# Mutating a nanobody against a Sinorhizobium AraC-family regulator

The target is an AraC-family transcriptional regulator from Sinorhizobium, possibly just one domain of it.

Target sequence: MVQDSCDLLAQQVDQKITLSKLARMIGTNRTTLVNRFEASFNCGPMTWLRHYRMTLAAGSLRNGHESVATVAESLGYENSNNFSTAFKAFHGLSPLRYRKMVAGREKPA

Starting nanobody, numbered sequentially along the chain: QVQLQESGGGLVQPGGSLRLSCAASGSISNIWLSGWYRQTPGNQRELVATIYSDGDTVYADSLKGRFTISRENAENTVYLQMNSLKPEDTAIYYCKYVAPYSRDDFADYWGQGTQVTVSS

Modelled complex:
């Protein structure tokens, strides 16, 4: 149940998905799904998805050259301002400052 | 309630080393990331290093490989090993954890800061 939910959320990372839709797709109710996620992650599925999106965002900014707006769109954010606020709350600095900070990092061979 | 406790700051000569520690009091689990920040008077707080739950690390470019962030999972403790210290490294160093707070939210946890002073 939990792993299938994570896999589904990851596959739909660029989509707006609700707890109700996730529960239907998994074949369970919202309460059961949330309780199983809390047992595994100490948070609900939608909070887990926010964490996953922020992790992918950091990777994209480190390893890619796409604009902040393009990265935001690829992760299901409607506008880059909302993305930048969430990224700063999670990572401690804006997406542009993050990319600038890691610019000197050795690239993969 | 979770409180962060920093230690290991102090006075050190240029070229010296310090190891900062940050430990959480109380119960905290599933730490998503931990980091070290530093701040000098009149300037914005700047990121020094981050360690993610999968062990990946990121460093500010200005460190030039002199600092190492690490984590001891069993103790929920994060460290910053600081080598080849320079006077420009003088600052208050803060630790930060990000972890789930509730079903619908996560929280930033900050330490109170520890002073690092590098002078002859």
């Amino acid at each position: 149940m939990v792993q299938d939910s994570c896999d589904l959320l990851a596959q739909q990372v660029d989509q707006k998905i609700t707890l109700s839709k996730l529960a239907r797709m998994i074949g369970t109710n919202r309460t059961t799904l949330v309780n199983r996620f809390e047992a595994s992650f100490n948070c609900g599925p939608m909070t887990w998805l926010r964490h996953y999106r922020m992790t992918l965002a950091a990777g994209s900014l480190r390893n890619g050259h796409e604009s902040v707006a393009t990265v935001a769109e690829s992760l299901g954010y409607e506008n880059s301002n909302n993305f930048s606020t969430a990224f700063k709350a999670f990572h401690g600095l804006s997406p542009l400052r993050y990319r600038k900070m890691v610019a000197g990092r050795e690239k993969p061979a | 309630q979770v409180q962060l406790q920093e230690s290991g700051g102090g006075l050190v000569q240029p070229g010296g080393s310090l190891r900062l520690s940050c430990a959480a009091s109380g119960s905290i689990s599933n730490i998503w990331l931990s980091g070290w920040y530093r701040q000098t008077p009149g300037n914005q707080r700047e990121l020094v290093a981050t360690i993610y739950s999968d062990g990946d690390t990121v460093y500010a470019d200005s460190l030039k490989g002199r600092f190492t962030i690490s984590r001891e999972n069993a103790e929920n403790t994060v460290y910053l090993q600081m080598n080849s210290l320079k006077p420009e490294d003088t600052a208050i160093y803060y630790c930060k954890y990000v972890a789930p707070y509730s079903r619908d939210d996560f929280a930033d946890y900050w330490g109170q800061g520890t002073q690092v002073t590098v002078s002859s």

Every structure and outcome here comes from computation, and none has been measured.

## S29M

The S29M variant ranks about the same as the starting design. In the nanobody's CDR1, Ser29 only grazes the target's Asn42, and the longer methionine does no more. This position seems too peripheral for extra hydrophobic surface to matter, and serine stays.

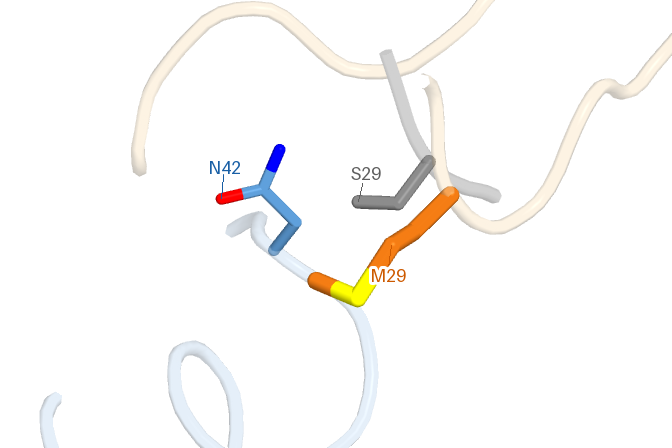
S29M beside the target's Asn42, with the old side chain in gray, the new one in orange and the target in blue. Dashes in these pictures mark polar contacts in a single prediction; the discussion ignores those that don't recur across predictions.

## R103I

R103I, in CDR3, is predicted to bind worse than the starting design. Arg103 lies against the target's Val34 and Glu38 and forms a salt bridge with the latter, while its backbone hydrogen-bonds to the target's Gly44 and Thr47. With isoleucine, the complex cannot be modelled reliably. The lost charge could matter, or a side chain that branches so near the backbone could disturb those hydrogen bonds. The mutation is dropped.

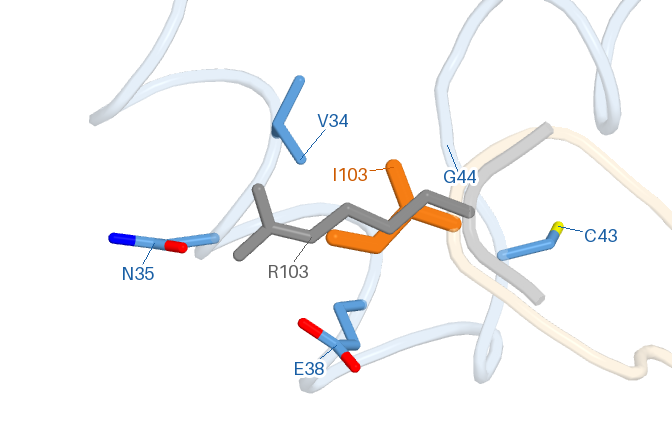
R103I with the target's Val34, Asn35, Glu38, Cys43 and Gly44.

## Y59F

Y59F leaves predicted binding essentially unchanged. Tyr59, in CDR2, just brushes the target's Met101, as does phenylalanine. The hydroxyl that distinguishes them apparently does little at the interface, and the starting design remains the best so far.

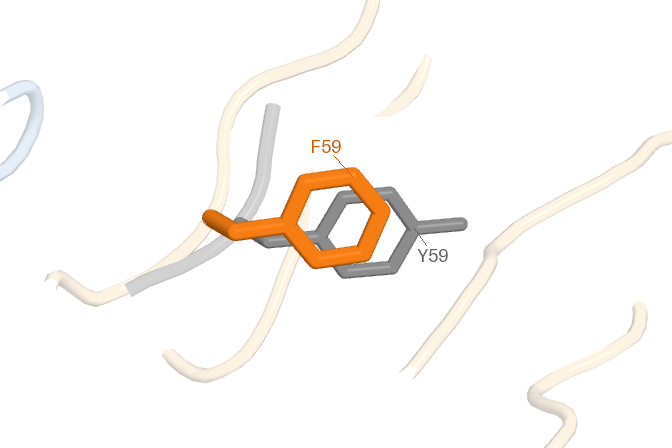
Y59F, with no target residue near enough to be drawn.

## W32F + L33A

Together, W32F + L33A underperform in silico. In CDR1, Trp32 rests against the target's Thr47, His51 and Phe90, and Leu33 leans on that same phenylalanine. Both mutations shrink a hydrophobic side chain, and the variant has no dependable docked position. A thinner cover over the target's Phe90 is a plausible cause, though the pair does not reveal which change is responsible. It is set aside.

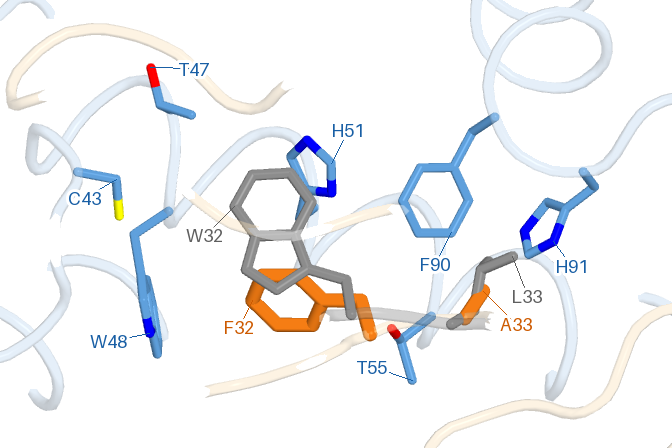
W32F + L33A among target residues including Thr47, His51, Phe90 and His91.

## W32S + S102M

Predicted binding is weaker with W32S + S102M. Serine removes the nanobody's aromatic ring from the target's Thr47, His51 and Phe90. Methionine adds bulk in CDR3, where Ser102 only skims the target's Asn42 and Cys43. The resulting binding mode is uncertain. Losing the ring looks like the larger disruption, but the two effects cannot be separated, and neither mutation is kept.

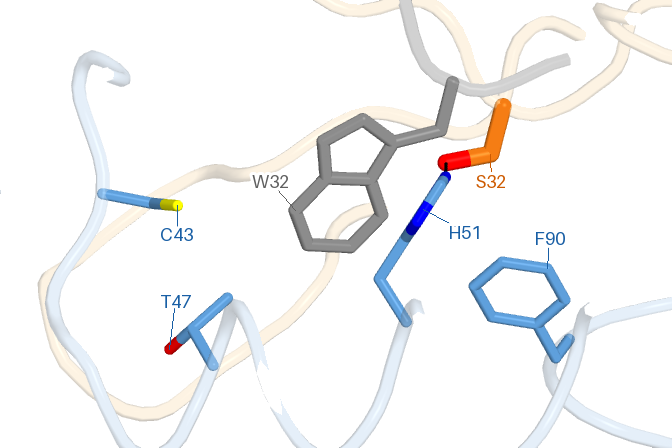
W32S with the target's Cys43, Thr47, His51 and Phe90.

## T57I

T57I is predicted to improve binding. Thr57, in CDR2, makes only glancing contact with the target's Arg105, and isoleucine has no consistent partner on the target. Elsewhere, the nanobody's Trp32 loses its contact with the target's Thr47. The contacts do not explain the gain, but this variant becomes the best design so far.

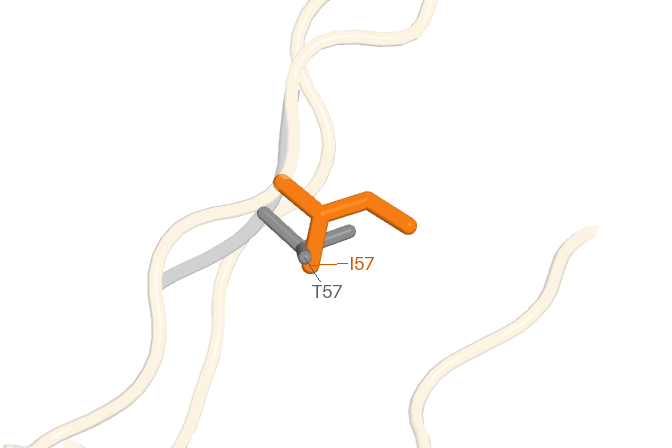
T57I, with no target residue close enough to appear.

## K96W

Against the T57I design, K96W ranks far worse. Lys96, at the base of CDR3, hydrogen-bonds to the backbone of the target's Phe90, near the end of a helix. Carbonyl oxygens at helix ends often lack partners, and a flexible lysine with a charged tip suits them well. Tryptophan is bulky, neutral and probably unable to reproduce that bond. No convincing complex emerges, and lysine stays.

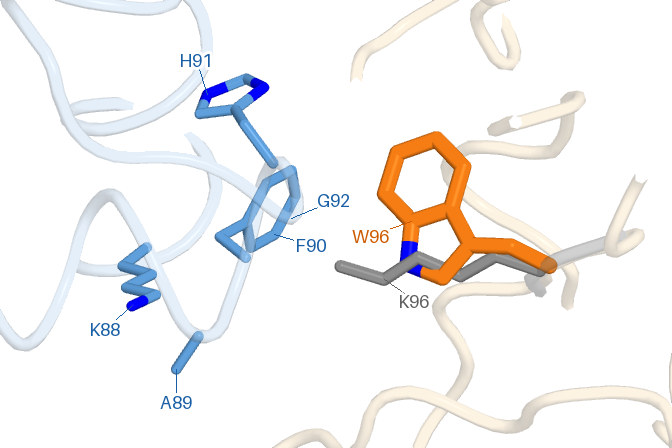
K96W laid onto the earlier design's pose, beside target residues Lys88 through Gly92.

## F106L

The F106L variant is predicted to bind worse than the best design so far. Phe106, in CDR3, is another of the nanobody side chains gathered around the target's Phe90. Leucine is still hydrophobic but lacks the broad, flat ring, and the nanobody's placement becomes unreliable. Shape therefore seems to count here as well as hydrophobicity, and phenylalanine is retained.

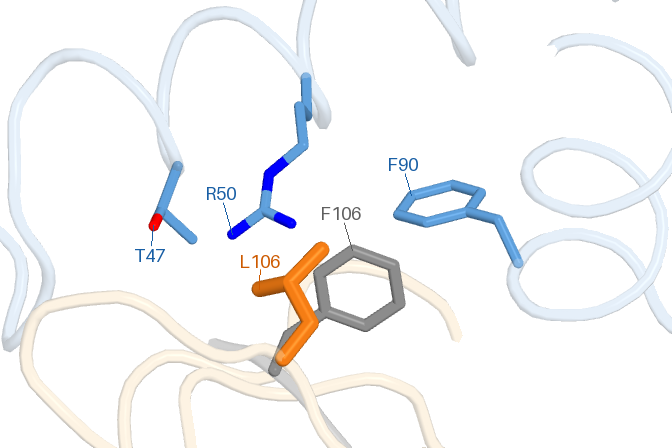
F106L with the target's Thr47, Arg50 and Phe90.

## L33S

Predicted binding is much weaker with L33S. A small polar side chain replaces the CDR1 leucine that touches the target's Phe90, and the model no longer settles on a binding mode. Leu33 likely helps shield that ring from water. This also suggests that L33A could account for the earlier W32F + L33A result, although alanine was never tried alone. Leu33 stays.

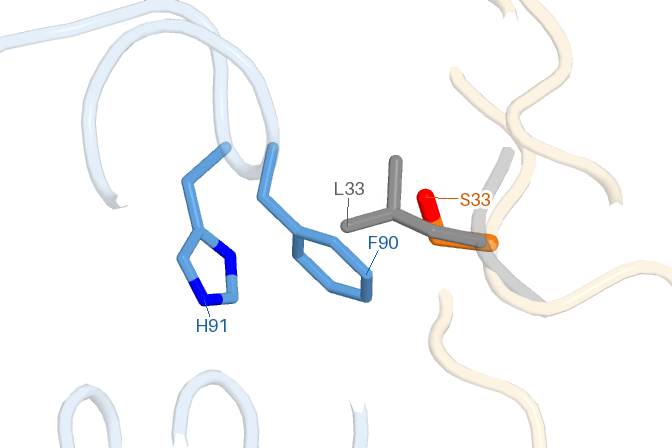
L33S beside the target's Phe90 and His91.

## D108Y

D108Y outperforms the best design so far in silico. Asp108, in CDR3, hardly reaches the target's Ala89, whereas tyrosine lies against both Ala89 and Phe90. The nanobody also gains contacts from Phe106 to the target's Thr47 and from Trp110 to the target's Gly92. An aromatic ring plausibly suits this nonpolar patch better than a short, charged side chain does. D108Y is carried forward with T57I.

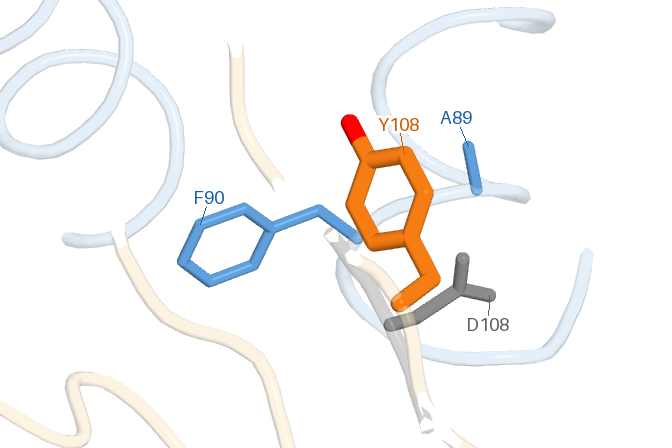
D108Y with the target's Ala89 and Phe90.

## K96S

K96S is predicted to impair binding severely. In the T57I + D108Y design, Lys96 hydrogen-bonds to the backbone of both Ala89 and Phe90 on the target. The much shorter serine makes no lasting contact.

The changes spread further. The nanobody's Tyr37 loses its packing against the target's His91 and Gly92, and its Tyr52 loses a hydrogen bond to His91. A new bond from the nanobody's Tyr108 to the His91 backbone evidently does not compensate. With both a larger and a smaller replacement faring badly, lysine's reach and charged tip appear to be what matters, and it is kept.

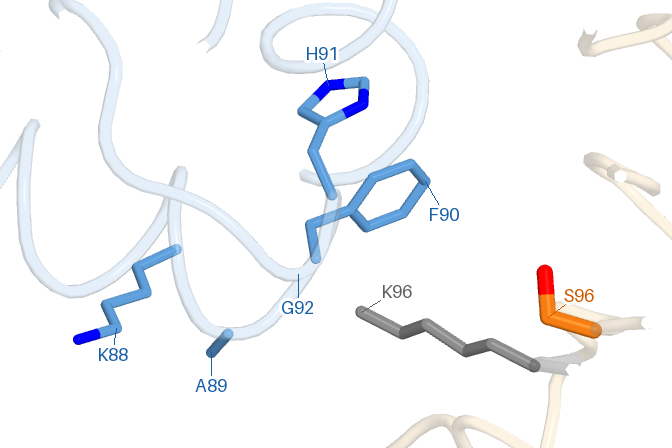
K96S beside the target's Lys88, Ala89, Phe90, His91 and Gly92.

## W32F + R103S

W32F + R103S ranks better than the best design so far. In CDR1, Phe32 keeps the contacts that tryptophan has with the target's Cys43, Thr47, His51 and Phe90. In CDR3, Ser103 gives up arginine's contacts with the target's Val34, Glu38 and Gly44, but still bonds to Thr47 through its backbone. The nanobody's Asp104 and Asp105 add backbone hydrogen bonds to that threonine, while a few packing contacts elsewhere disappear.

Neither mutation can take sole credit, but the Glu38 salt bridge is clearly dispensable in this combination. The trouble with R103I may thus have been isoleucine's branched, hydrophobic side chain, with a small serine letting the loop settle against the target's helix. Both mutations are carried forward.

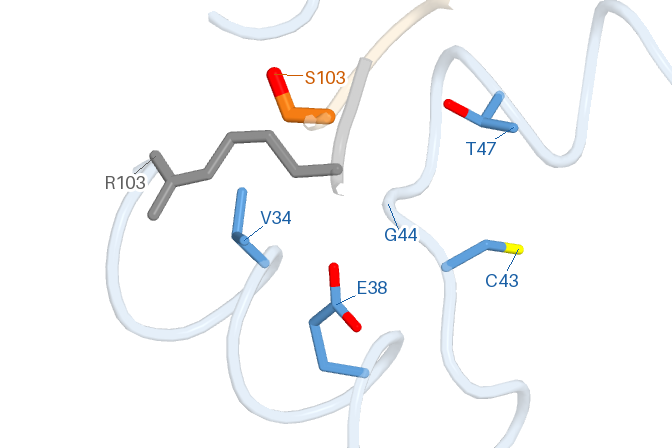
R103S with the target's Val34, Glu38, Cys43, Gly44 and Thr47.

## D105K + Y108L

D105K + Y108L is predicted to bind far worse than the design with T57I, D108Y, W32F and R103S. In that design, CDR3's Asp105 forms a salt bridge with the target's Arg50, so lysine puts like charges close together. Leucine at nanobody position 108 removes the ring lying over the target's Ala89 and Phe90. Either change could explain why no trustworthy complex is modelled, and the pair is discarded.

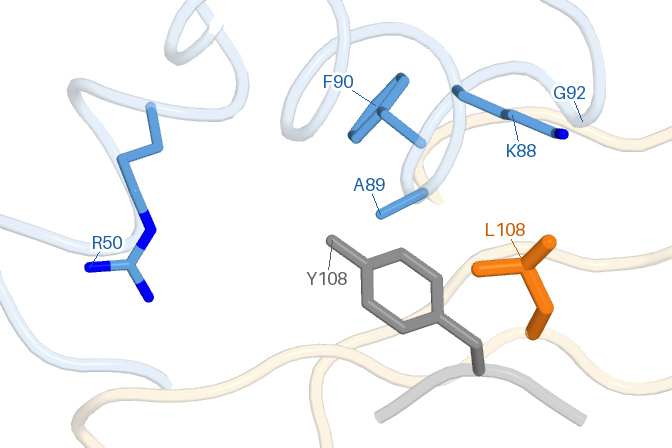
Y108L among the target's Arg50, Lys88, Ala89, Phe90 and Gly92.

## V58D

V58D underperforms in silico, even though it creates polar contacts. Val58, in CDR2, nestles against the target's Arg62 and Val102. Aspartate instead forms a salt bridge with Arg62 and touches and hydrogen-bonds to the target's Tyr98. Meanwhile, the nanobody's Asp105 loses its salt bridge to the target's Arg50. The new bonds may not repay that loss, the missing hydrophobic contact and the cost of stripping water from a carboxylate. Valine stays.

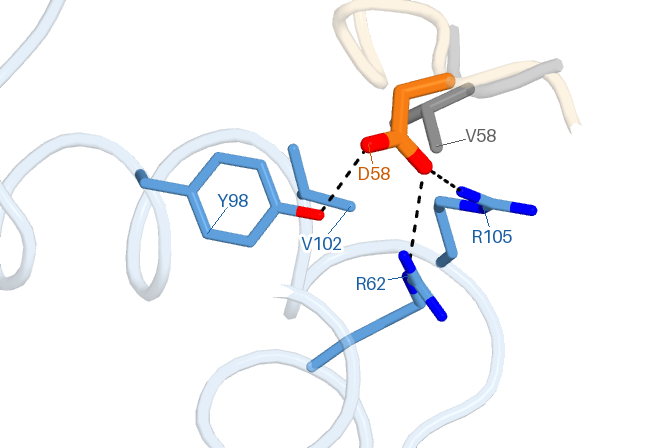
V58D with the target's Arg62, Tyr98, Val102 and Arg105.

## D105Y

On its own, D105Y makes predicted binding much weaker. Asp105 in CDR3 pairs with the target's Arg50 and hydrogen-bonds to Thr47 through its backbone. Tyrosine removes the charge and adds bulk, leaving the nanobody without a well-defined position on the target. Together with the variant carrying D105K, this suggests that a compact acidic side chain fits best here. Aspartate is retained.

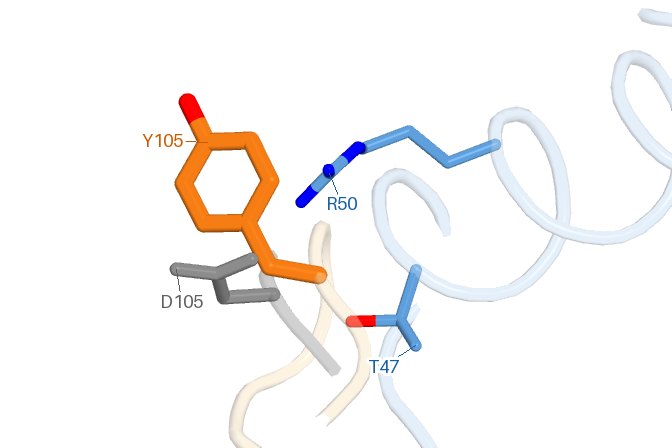
D105Y laid onto the earlier design's pose, beside the target's Thr47 and Arg50.

## S53M

The S53M variant ranks about level with the best design so far. Serine and methionine at this CDR2 position both sit at the fringe of the target's His51. Other contacts reshuffle: the nanobody's Leu47 gains the target's Tyr98, for instance, while its Phe32 loses the target's Cys43 and Thr47. With no clear net benefit, the mutation is not kept.

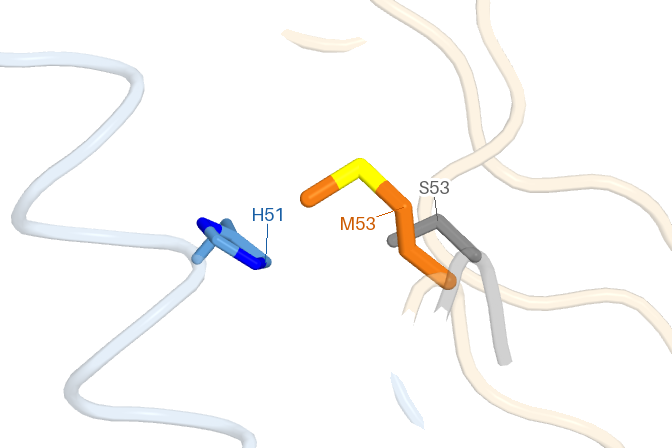
S53M beside the target's His51.

## The resulting design

The best design overall carries W32F + T57I + R103S + D108Y. It is predicted to bind far better than the starting nanobody, although confidence in its modelled interface is only moderate.

Final sequence: QVQLQESGGGLVQPGGSLRLSCAASGSISNIFLSGWYRQTPGNQRELVATIYSDGDIVYADSLKGRFTISRENAENTVYLQMNSLKPEDTAIYYCKYVAPYSSDDFAYYWGQGTQVTVSS

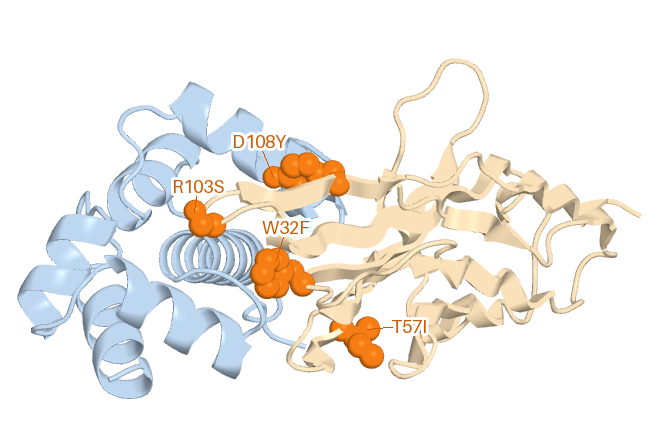
The whole final complex, with the target in pale blue, the nanobody in pale orange and the side chains that differ from the start as orange spheres.

## What this target wants

Above all, the predictions favor a hydrophobic cluster around the target's Phe90, supplied by the nanobody's Phe32, Leu33, Val98, Phe106 and Tyr108. They prefer leucine at 33 and aromatic rings at 106 and 108, while either tryptophan or phenylalanine can serve at 32. Beside this cluster, the nanobody's Lys96 bonds to the target's Ala89 and Phe90 backbone, and its Tyr37 and Tyr52 engage the target's His91.

Along the target's Thr47 and Arg50, the models favor backbone hydrogen bonds from nanobody positions 103 to 105, with aspartate at 105 to pair with the arginine. Serine suits 103, at least alongside Phe32. In CDR2, they prefer valine at 58 against the target's Arg62 and Val102 and, for unclear reasons, isoleucine at 57.

The predictions argue against shrinking the cluster to small or polar side chains, replacing Lys96 or Asp105, placing isoleucine at 103, or trading Val58 for an acid. The mutations tried at the nanobody's edge positions 29, 53 and 59 make little computed difference.